A phenylalanine on a helix of the target, a bacterial hydrogenase maturation protease, lay at the centre of the site addressed by a 124-residue nanobody. All structures and binding effects described here were predicted by computation, and none is an experimental result.

Target sequence: MSSRGDKLIFGLGNPILSDDSLGIRVVERLMAEHRDNGVVFETGSIGGFRILDVINGFKEVVFVDSTPGENPGSFKKLGLEDLSHSWHLTSPHTINLYTAIHLGNRLGMEMPEDIRIYVMEVNPNQEFGEELSDEVKKNIDSFVEFIKKEELGG

Starting nanobody: QVQLVESGGGLVQAGDSLTLSCAASGRTSSIQDSGWFRQHPGKEREFVASIDSASGSTYYADSVKGRFTISRDDVKNMVYLQMNSLKPEDTAVYYCAALAPIDPSNPYELDVYWGQGTQVTVSS

Modelled complex:
């Protein structure tokens, strides 16, 4: 039915697992700083067929996530071909984004024309808690600014 | 592979309830997510509800939230859609869907298995 907006920015993670909450926190900050009617901000986790409902009707979808890695705090922008770097999008309970787009197209759904993924590396050993690690704290401002410049015009 | 057979469709009046059933057979242990989609006359299929095989978490389209309930019976390999407070706008062919690996050795290469569909018609 009706368009939800042109662009979705979706923060992935778990709010009670320290650095695993990173995607959520980044998107909450972006949302607090921006009031663009054409951009929808959401946070949470995605599994199974739900991903189709989440991305349906947007022209552009941006995911923000964390990934385990050797250099906590480092970050980068990824395309669909780099999906294995996204912790929550490579879960065995999550349809592959290539597969999701193909399926949505076969169903005649409004699949996005463009998907972009931003990840920051985190320590693979996550604990319960709301506190971000020092390395993530040091770099989160830069990560937010990077995404803001790339996706929201600065 | 996975085979799905829907049942329970029919003609009902607005405000009525109806339960759809989906029987799964074949490699049912490989199913990672199950769901219902529907196709209104002249429209494309749309998502209705899903249930995760591992966690049992359920998700619903906004248009059915609060009225429809998805559930499953893992012993019988059945997935159900309880539809309450039906409206003429719910008239559609309803399809059961399962998300499962094409090859059990590669859980990241998933495809969707579909049933034949069952017609639900809600008269005013």
């Amino acid at each position: 039915m009706s368009s939800r907006g042109d662009k979705l920015i979706f923060g992935l993670g778990n709010p009670i697992l320290s650095d695993d909450s990173l995607g959520i926190r980044v998107v909450e900050r972006l949302m607090a700083e921006h009031r663009d009617n054409g951009v929808v901000f959401e946070t949470g986790s995605i599994g199974g067929f739900r991903i189709l409902d989440v991305i349906n009707g947007f022209k552009e979808v941006v995911f923000v996530d964390s990934t385990p890695g050797e250099n906590p705090g480092s970050f980068k922008k990824l395309g669909l071909e780099d999906l294995s770097h996204s912790w929550h999008l490579t879960s065995p309970h999550t349809i592959n984004l290539y597969t999701a787009i193909h399926l949505g197209n076969r169903l005649g759904m409004e699949m996005p024309e463009d998907i972009r993924i931003y990840v920051m590396e985190v320590n693979p050993n996550q604990e319960f808690g709301e506190e971000l690690s020092d390395e993530v704290k040091k770099n989160i401002d830069s990560f937010v600014e990077f995404i803001k410049k790339e996706e929201l015009g600065g | 592979q996975v085979q799905l057979v829907e049942s329970g469709g029919g003609l009902v009046q607005a405000g009525d309830s109806l339960t759809l059933s989906c029987a799964a057979s074949g490699r049912t242990s490989s199913i990672q997510d199950s769901g219902w989609f529907r196709q209104h006359p002249g429209k494309e299929r749309e998502f209705v509800a899903s249930i995760d095989s591992a966690s049992g978490s359920t998700y619903y389209a906004d248009s059915v939230k609060g009225r429809f309930t998805i559930s499953r019976d893992d012993v019988k390999n059945m997935v159900y859609l309880q539809m309450n407070s039906l409206k003429p706008e719910d008239t559609a062919v309803y399809y059961c869907a399962a998300l499962a690996p094409i090859d059990p050795s590669n859980p990241y290469e998933l495809d969707v298995y579909w049933g034949q569909g069952t017609q639900v018609t809600v008269s005013s």

Residues are numbered sequentially along each chain, without antibody numbering, and mutations always refer to the binder. At the start, the target's Phe49 was surrounded by binder residues from the framework and all three CDRs, and binder Asp111 formed a salt bridge with target Arg106.

## Trial 1: L99V

The CDR3 mutation L99V was expected to give a weaker binder than the start. Leucine had packed against the target's Gly48, Phe49 and Ile95, and valine kept only Phe49 and Ile95. Branching close to the backbone may have suited this space poorly.

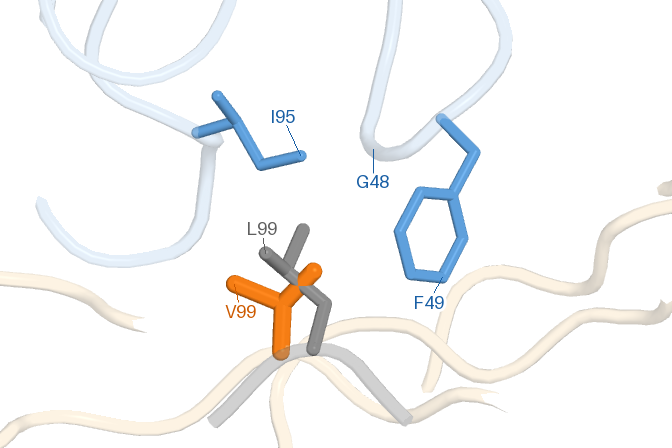
L99V beside target Gly48, Phe49 and Ile95, with the old side chain gray, the new one orange and target residues blue. These views use one predicted model apiece and draw its polar contacts as dashes; a bond that most other predictions lack is treated as absent in the text.

## Trial 2: L99A

With L99A, the design was expected to be a stronger binder and became the running best. Alanine also kept target Phe49 and Ile95, but the pose shifted. Binder Asp33 reached target Ile95 and binder Tyr59 reached target Ser45 and Ile46, while framework Phe37 and Arg45 left target Leu107. A small methyl group probably let the nanobody settle differently around Phe49.

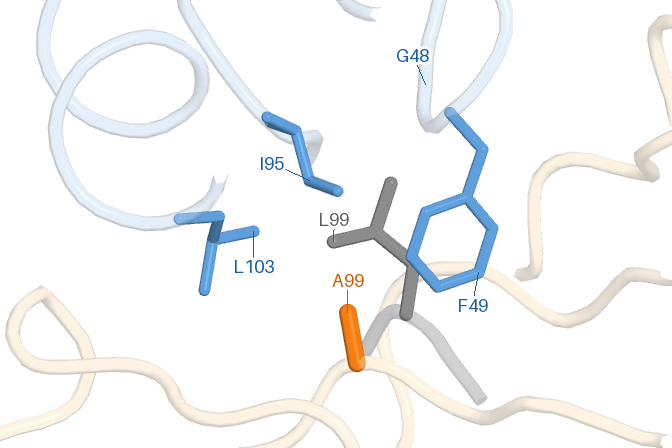
L99A with target Gly48, Phe49, Ile95 and Leu103.

## Trial 3: Y59P

Y59P, in CDR2, produced what was expected to be a much weaker binder. Tyrosine had lain across the target's Ser45, Ile46, Gly47 and Arg50, whereas proline reached only Arg50. Binder Asp33 also lost target Ile95. This pose appeared to rely on the broad aromatic ring.

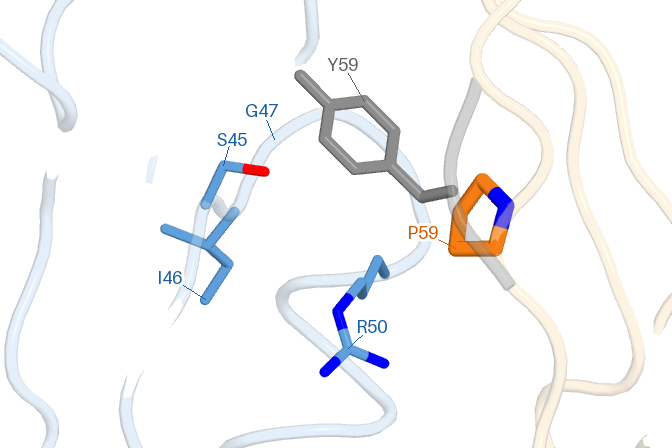
Y59P with target Ser45, Ile46, Gly47 and Arg50.

## Trial 4: A54S, Y59N, D111L

A much weaker binder was expected from A54S, Y59N and D111L together. No reliable pose emerged. The mutations removed the Tyr59 ring and the charge that paired with target Arg106, while Ala54 had only grazed target His93. Their effects could not be separated.

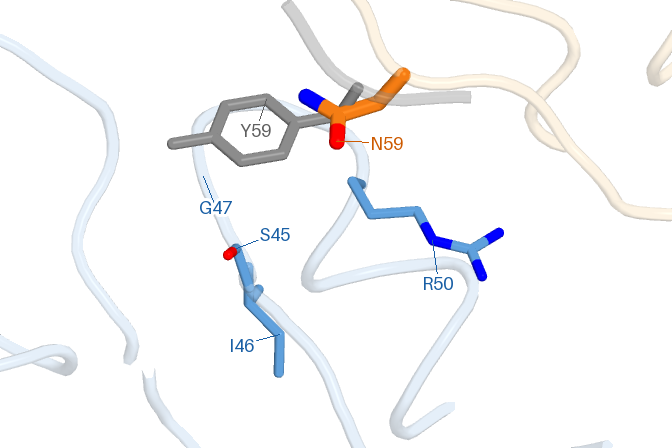
Y59N with target Ser45, Ile46, Gly47 and Arg50.

## Trial 5: S50G

The S50G variant was expected to be a weaker binder than the running best. This CDR2 serine had rested against target Phe49, and glycine made no lasting contact. Binder Tyr59 also lost target Ser45, and binder Val112 lost target Leu107. Even a small side chain apparently helped to enclose Phe49.

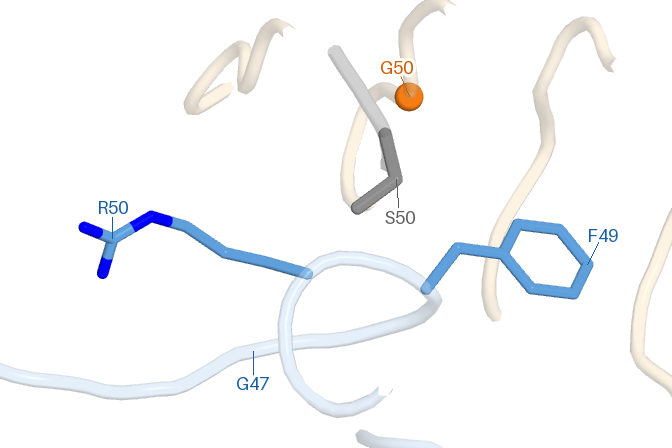
S50G with target Gly47, Phe49 and Arg50.

## Trial 6: Y59R

After Y59R, the nanobody was expected to be a far weaker binder, and it could not be placed with confidence. A flexible, positive side chain was plausibly a poor substitute for a ring lying against the target's Arg50, itself positive.

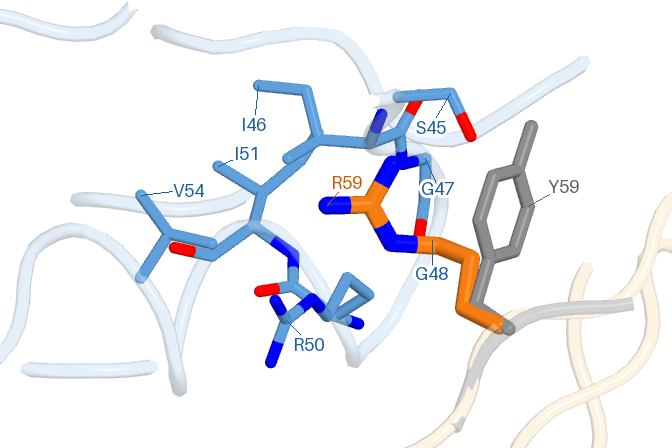
Y59R laid onto the earlier pose, with target Ser45 to Gly48, Arg50, Ile51 and Val54.

## Trial 7: S34E, L110E, V112M

Combining S34E, L110E and V112M gave a design expected to be a much weaker binder. In a shifted pose, binder Glu110 traded leucine's packing on target Thr99 and Leu103 for hydrogen bonds to Asn96 and Thr99. Binder Met112 kept target Phe49 and Leu103 but lost Leu107, and position 34 remained marginal. Binder Asp33 lost its hydrogen bond to the target's Phe49 backbone. The new polar contacts may not have repaid the cost of bringing a charge against a largely nonpolar surface.

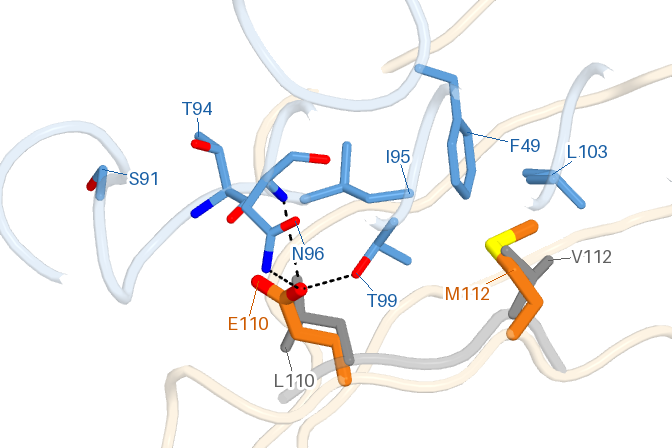
L110E and V112M, with the old binder laid onto the new pose, near target Phe49, Asn96, Thr99 and Leu103.

## Trial 8: A99G

A99G was expected to make a weaker binder. Alanine had packed on target Phe49 and Ile95, but glycine only brushed Phe49. The framework gained contacts, including target Leu52 and Leu107, while binder Tyr59 lost target Ser45 to Gly47. Position 99 thus seemed to need a side chain, with a methyl group the best of those tried.

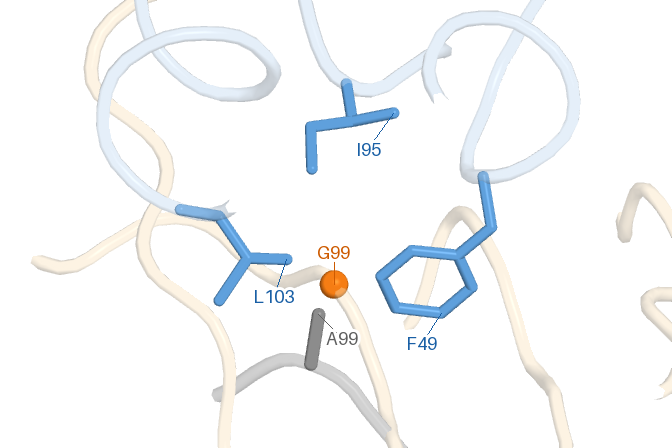
A99G with target Phe49, Ile95 and Leu103.

## Trial 9: Q32R, D33E, L110I

The variant carrying Q32R, D33E and L110I was expected to be a stronger binder, and it became the running best. In CDR1, Gln32 had scarcely met the target, whereas Arg32 hydrogen-bonded to the backbone of target Pro92 and His93 and packed on His93 and Thr94. Binder Glu33 kept the bond to the target's Phe49 backbone and added one to Thr94, though it lost Ile95. Binder position 110 moved from target Thr99 and Leu103 to Thr94 and Ile95.

The pose shifted, bringing the framework onto target Leu52, Leu107 and Gly108 and drawing binder Tyr59 off target Ser45 to Gly47. Longer polar side chains probably suited the bonding groups of the His93 loop, although no mutation was tested alone.

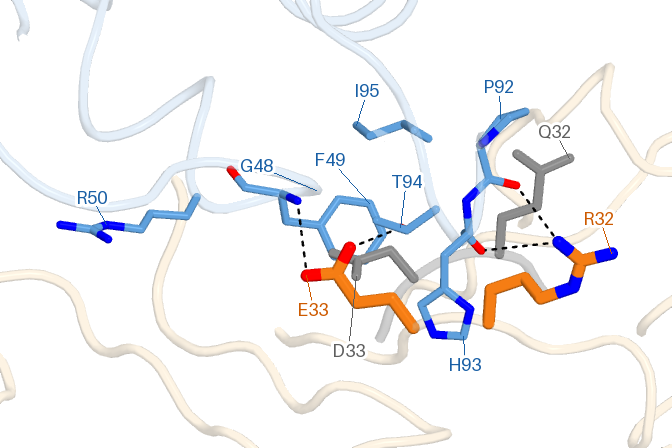
D33E and Q32R with target Gly48, Phe49 and Pro92 to Ile95.

## Trial 10: S34D

S34D left the expected binding strength about the same and was not kept. Serine and aspartate alike lay at the fringe of target Phe49. A new contact between binder Glu44 and target Met109 brought no evident benefit.

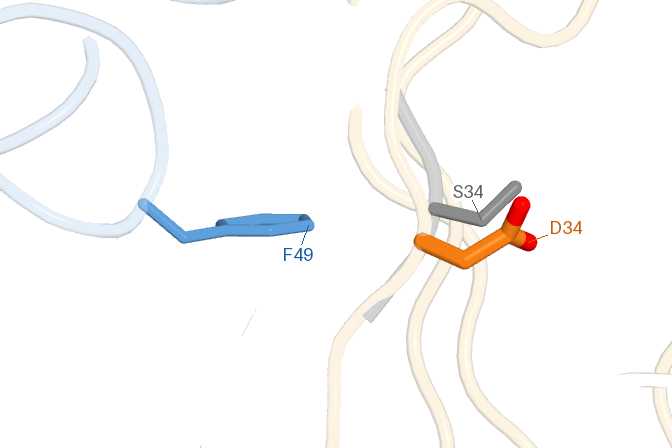
S34D beside target Phe49.

## Trial 11: S34F, Y59R, Y108Q

With S34F, Y59R and Y108Q, a much weaker binder was expected. Binder Arg59 kept target Arg50 but lost tyrosine's packing and hydrogen bond with Asp53. Binder Gln108 gave up the contact with target Pro92, and binder Phe34 remained peripheral. CDR1 also lost hydrogen bonds to target His93 and Thr94. Like charges near Arg50 may again have contributed.

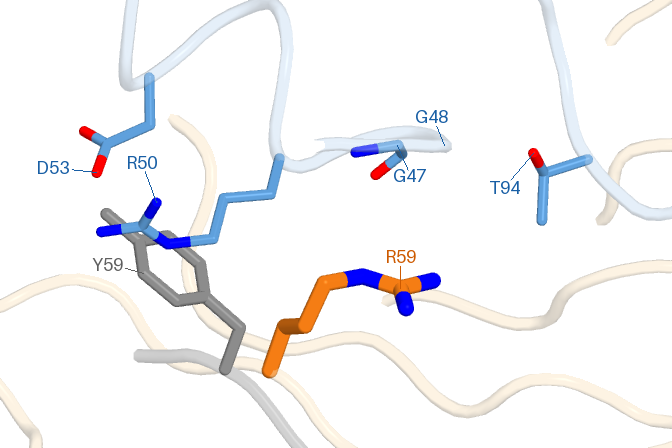
Y59R with target Gly47, Gly48, Arg50, Asp53 and Thr94.

## Trial 12: S34D, Y59P, V112A

Together, S34D, Y59P and V112A were expected to yield a stronger binder, which became the running best. Binder Ala112 touched target Leu103 as well as Phe49, where valine had by then touched only Phe49. Binder Pro59 kept target Arg50 and lost Asp53, and framework Phe47 gained Arg50. Binder Asp34 stayed marginal.

Proline may have been tolerated here, unlike in trial 3, because tyrosine had already left target Ser45 to Gly47. Since S34D alone had been neutral, the gain probably involved one or both of the other mutations.

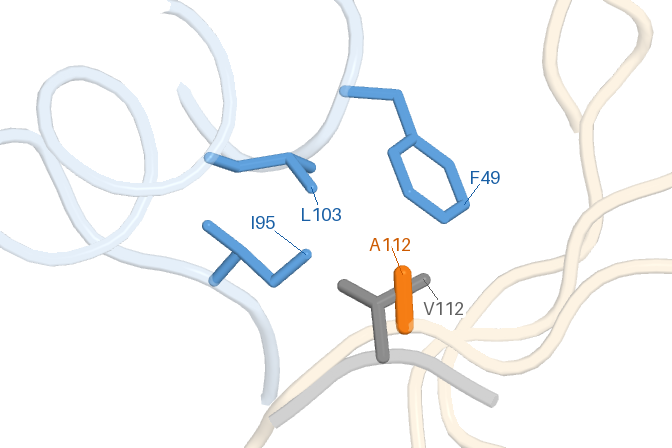
V112A with target Phe49, Ile95 and Leu103.

## Trial 13: E33N, P59F, A97I

E33N, P59F and A97I resulted in a design expected to be a weaker binder. Binder Asn33 lacked glutamate's hydrogen bonds to target Phe49 and Thr94. Binder Phe59 added target Ile46 and Gly47, and position 97 stayed on Phe49. The pose shifted, and binder Arg32 lost its bonds to target His93. New contacts elsewhere apparently did not compensate for the loosening of CDR1.

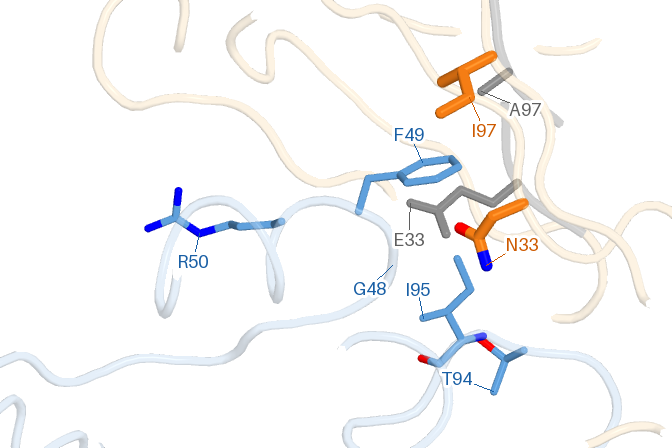
E33N and A97I with target Gly48, Phe49, Arg50, Thr94 and Ile95.

## Trial 14: S50F, P59L, Y108W

The set S50F, P59L and Y108W was expected to give a far weaker binder. Each enlarged a side chain, next to target Phe49, Arg50 and Pro92 respectively, and no dependable pose was found. Crowding of target Phe49 by the ring at binder position 50 was one possible cause.

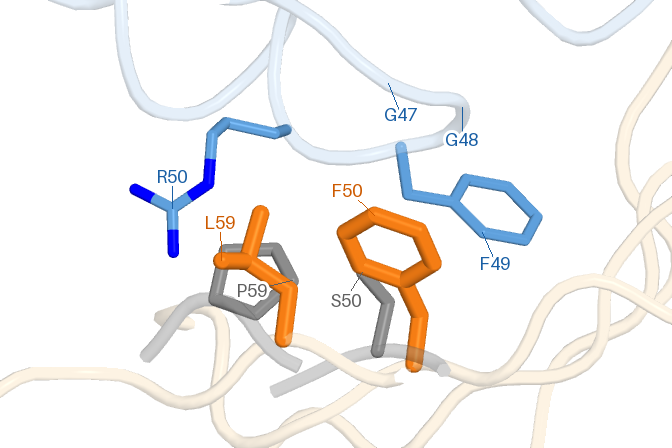
S50F and P59L with target Gly47, Gly48, Phe49 and Arg50.

## Trial 15: A98I, A99V, D111W

Mutating CDR3 with A98I, A99V and D111W led to an expected binder far weaker than the running best. Its position on the target was uncertain. Branched residues replaced alanines near target Phe49, and tryptophan could not form the salt bridge with target Arg106. Either change could have been costly.

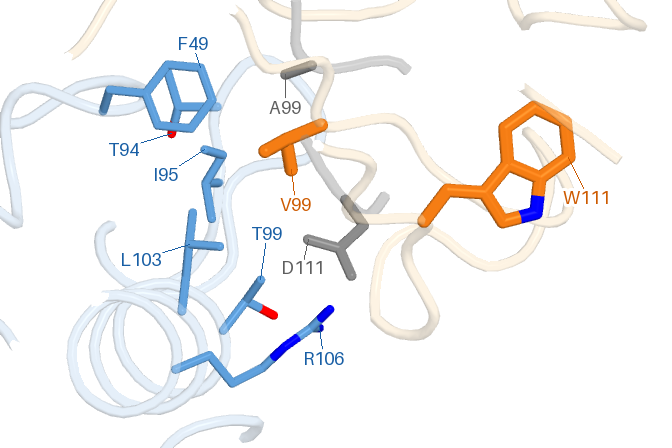
A99V and D111W with target Phe49, Ile95, Leu103 and Arg106.

## Trial 16: S53I

The S53I variant was expected to bind about as well as the running best, which was retained. This CDR2 serine had hydrogen-bonded to target His93, and isoleucine made no stable contact. The bond therefore seemed dispensable.

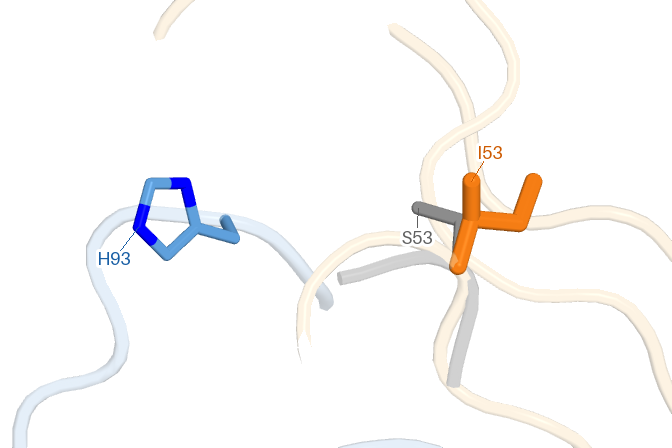
S53I beside target His93.

## Trial 17: S50F, D52L, A54F

S50F, D52L and A54F made a variant expected to be a much weaker binder. No trustworthy pose was obtained. Leucine removed the hydrogen bond from binder Asp52 to target His93, and rings replaced small residues near target Phe49 and His93. S50F was shared with trial 14 but was never tested alone.

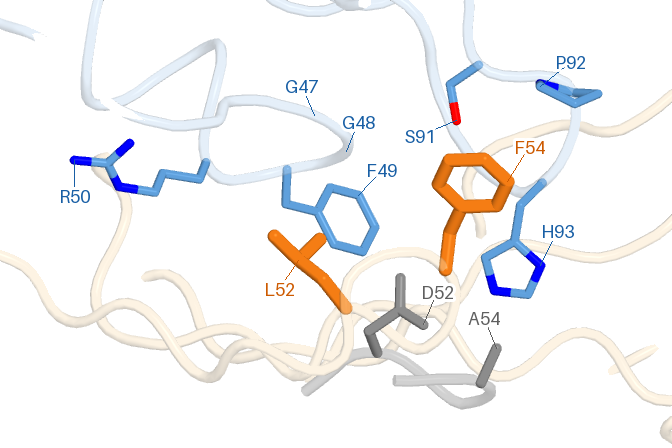
A54F and D52L laid onto the earlier pose, with target Gly47 to Arg50 and Ser91 to His93.

## Final design and target preferences

The best design overall came from trial 12 and carried Q32R, D33E, S34D, Y59P, L99A, L110I and V112A. It was expected to be a far stronger binder than the start, and its interface was predicted with confidence.

Final nanobody: QVQLVESGGGLVQAGDSLTLSCAASGRTSSIREDGWFRQHPGKEREFVASIDSASGSTPYADSVKGRFTISRDDVKNMVYLQMNSLKPEDTAVYYCAAAAPIDPSNPYEIDAYWGQGTQVTVSS

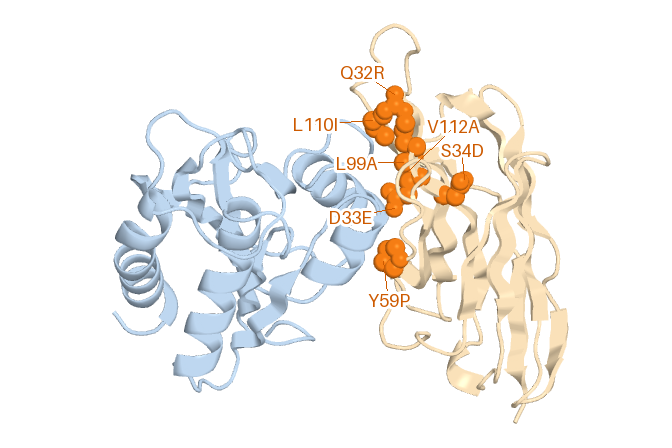
The final complex, with the target pale blue, the binder pale orange and side chains that differ from the start as orange spheres.

The predictions favored enclosing the target's Phe49 with small binder residues (Ser50, Ala97, Ala99 and Ala112) alongside the framework rings Phe37 and Phe47. They favored long polar side chains, binder Arg32 and Glu33, for hydrogen bonding to the target's His93, Thr94 and Phe49 backbone. The best design also kept nonpolar Ile110 against target Thr94, Trp114 against target Leu103 and Leu107, and acidic Asp111 opposite target Arg106.

At binder position 59, the favored residue depended on context, with tyrosine preferred while it covered target Ser45 to Gly47 and proline acceptable later. The predictions disfavored arginine there, glycine at 50 or 99, and valine at 99. Added bulk around target Phe49 and loss of the Arg106 salt bridge also appeared best avoided, although that evidence came mostly or wholly from combined mutations.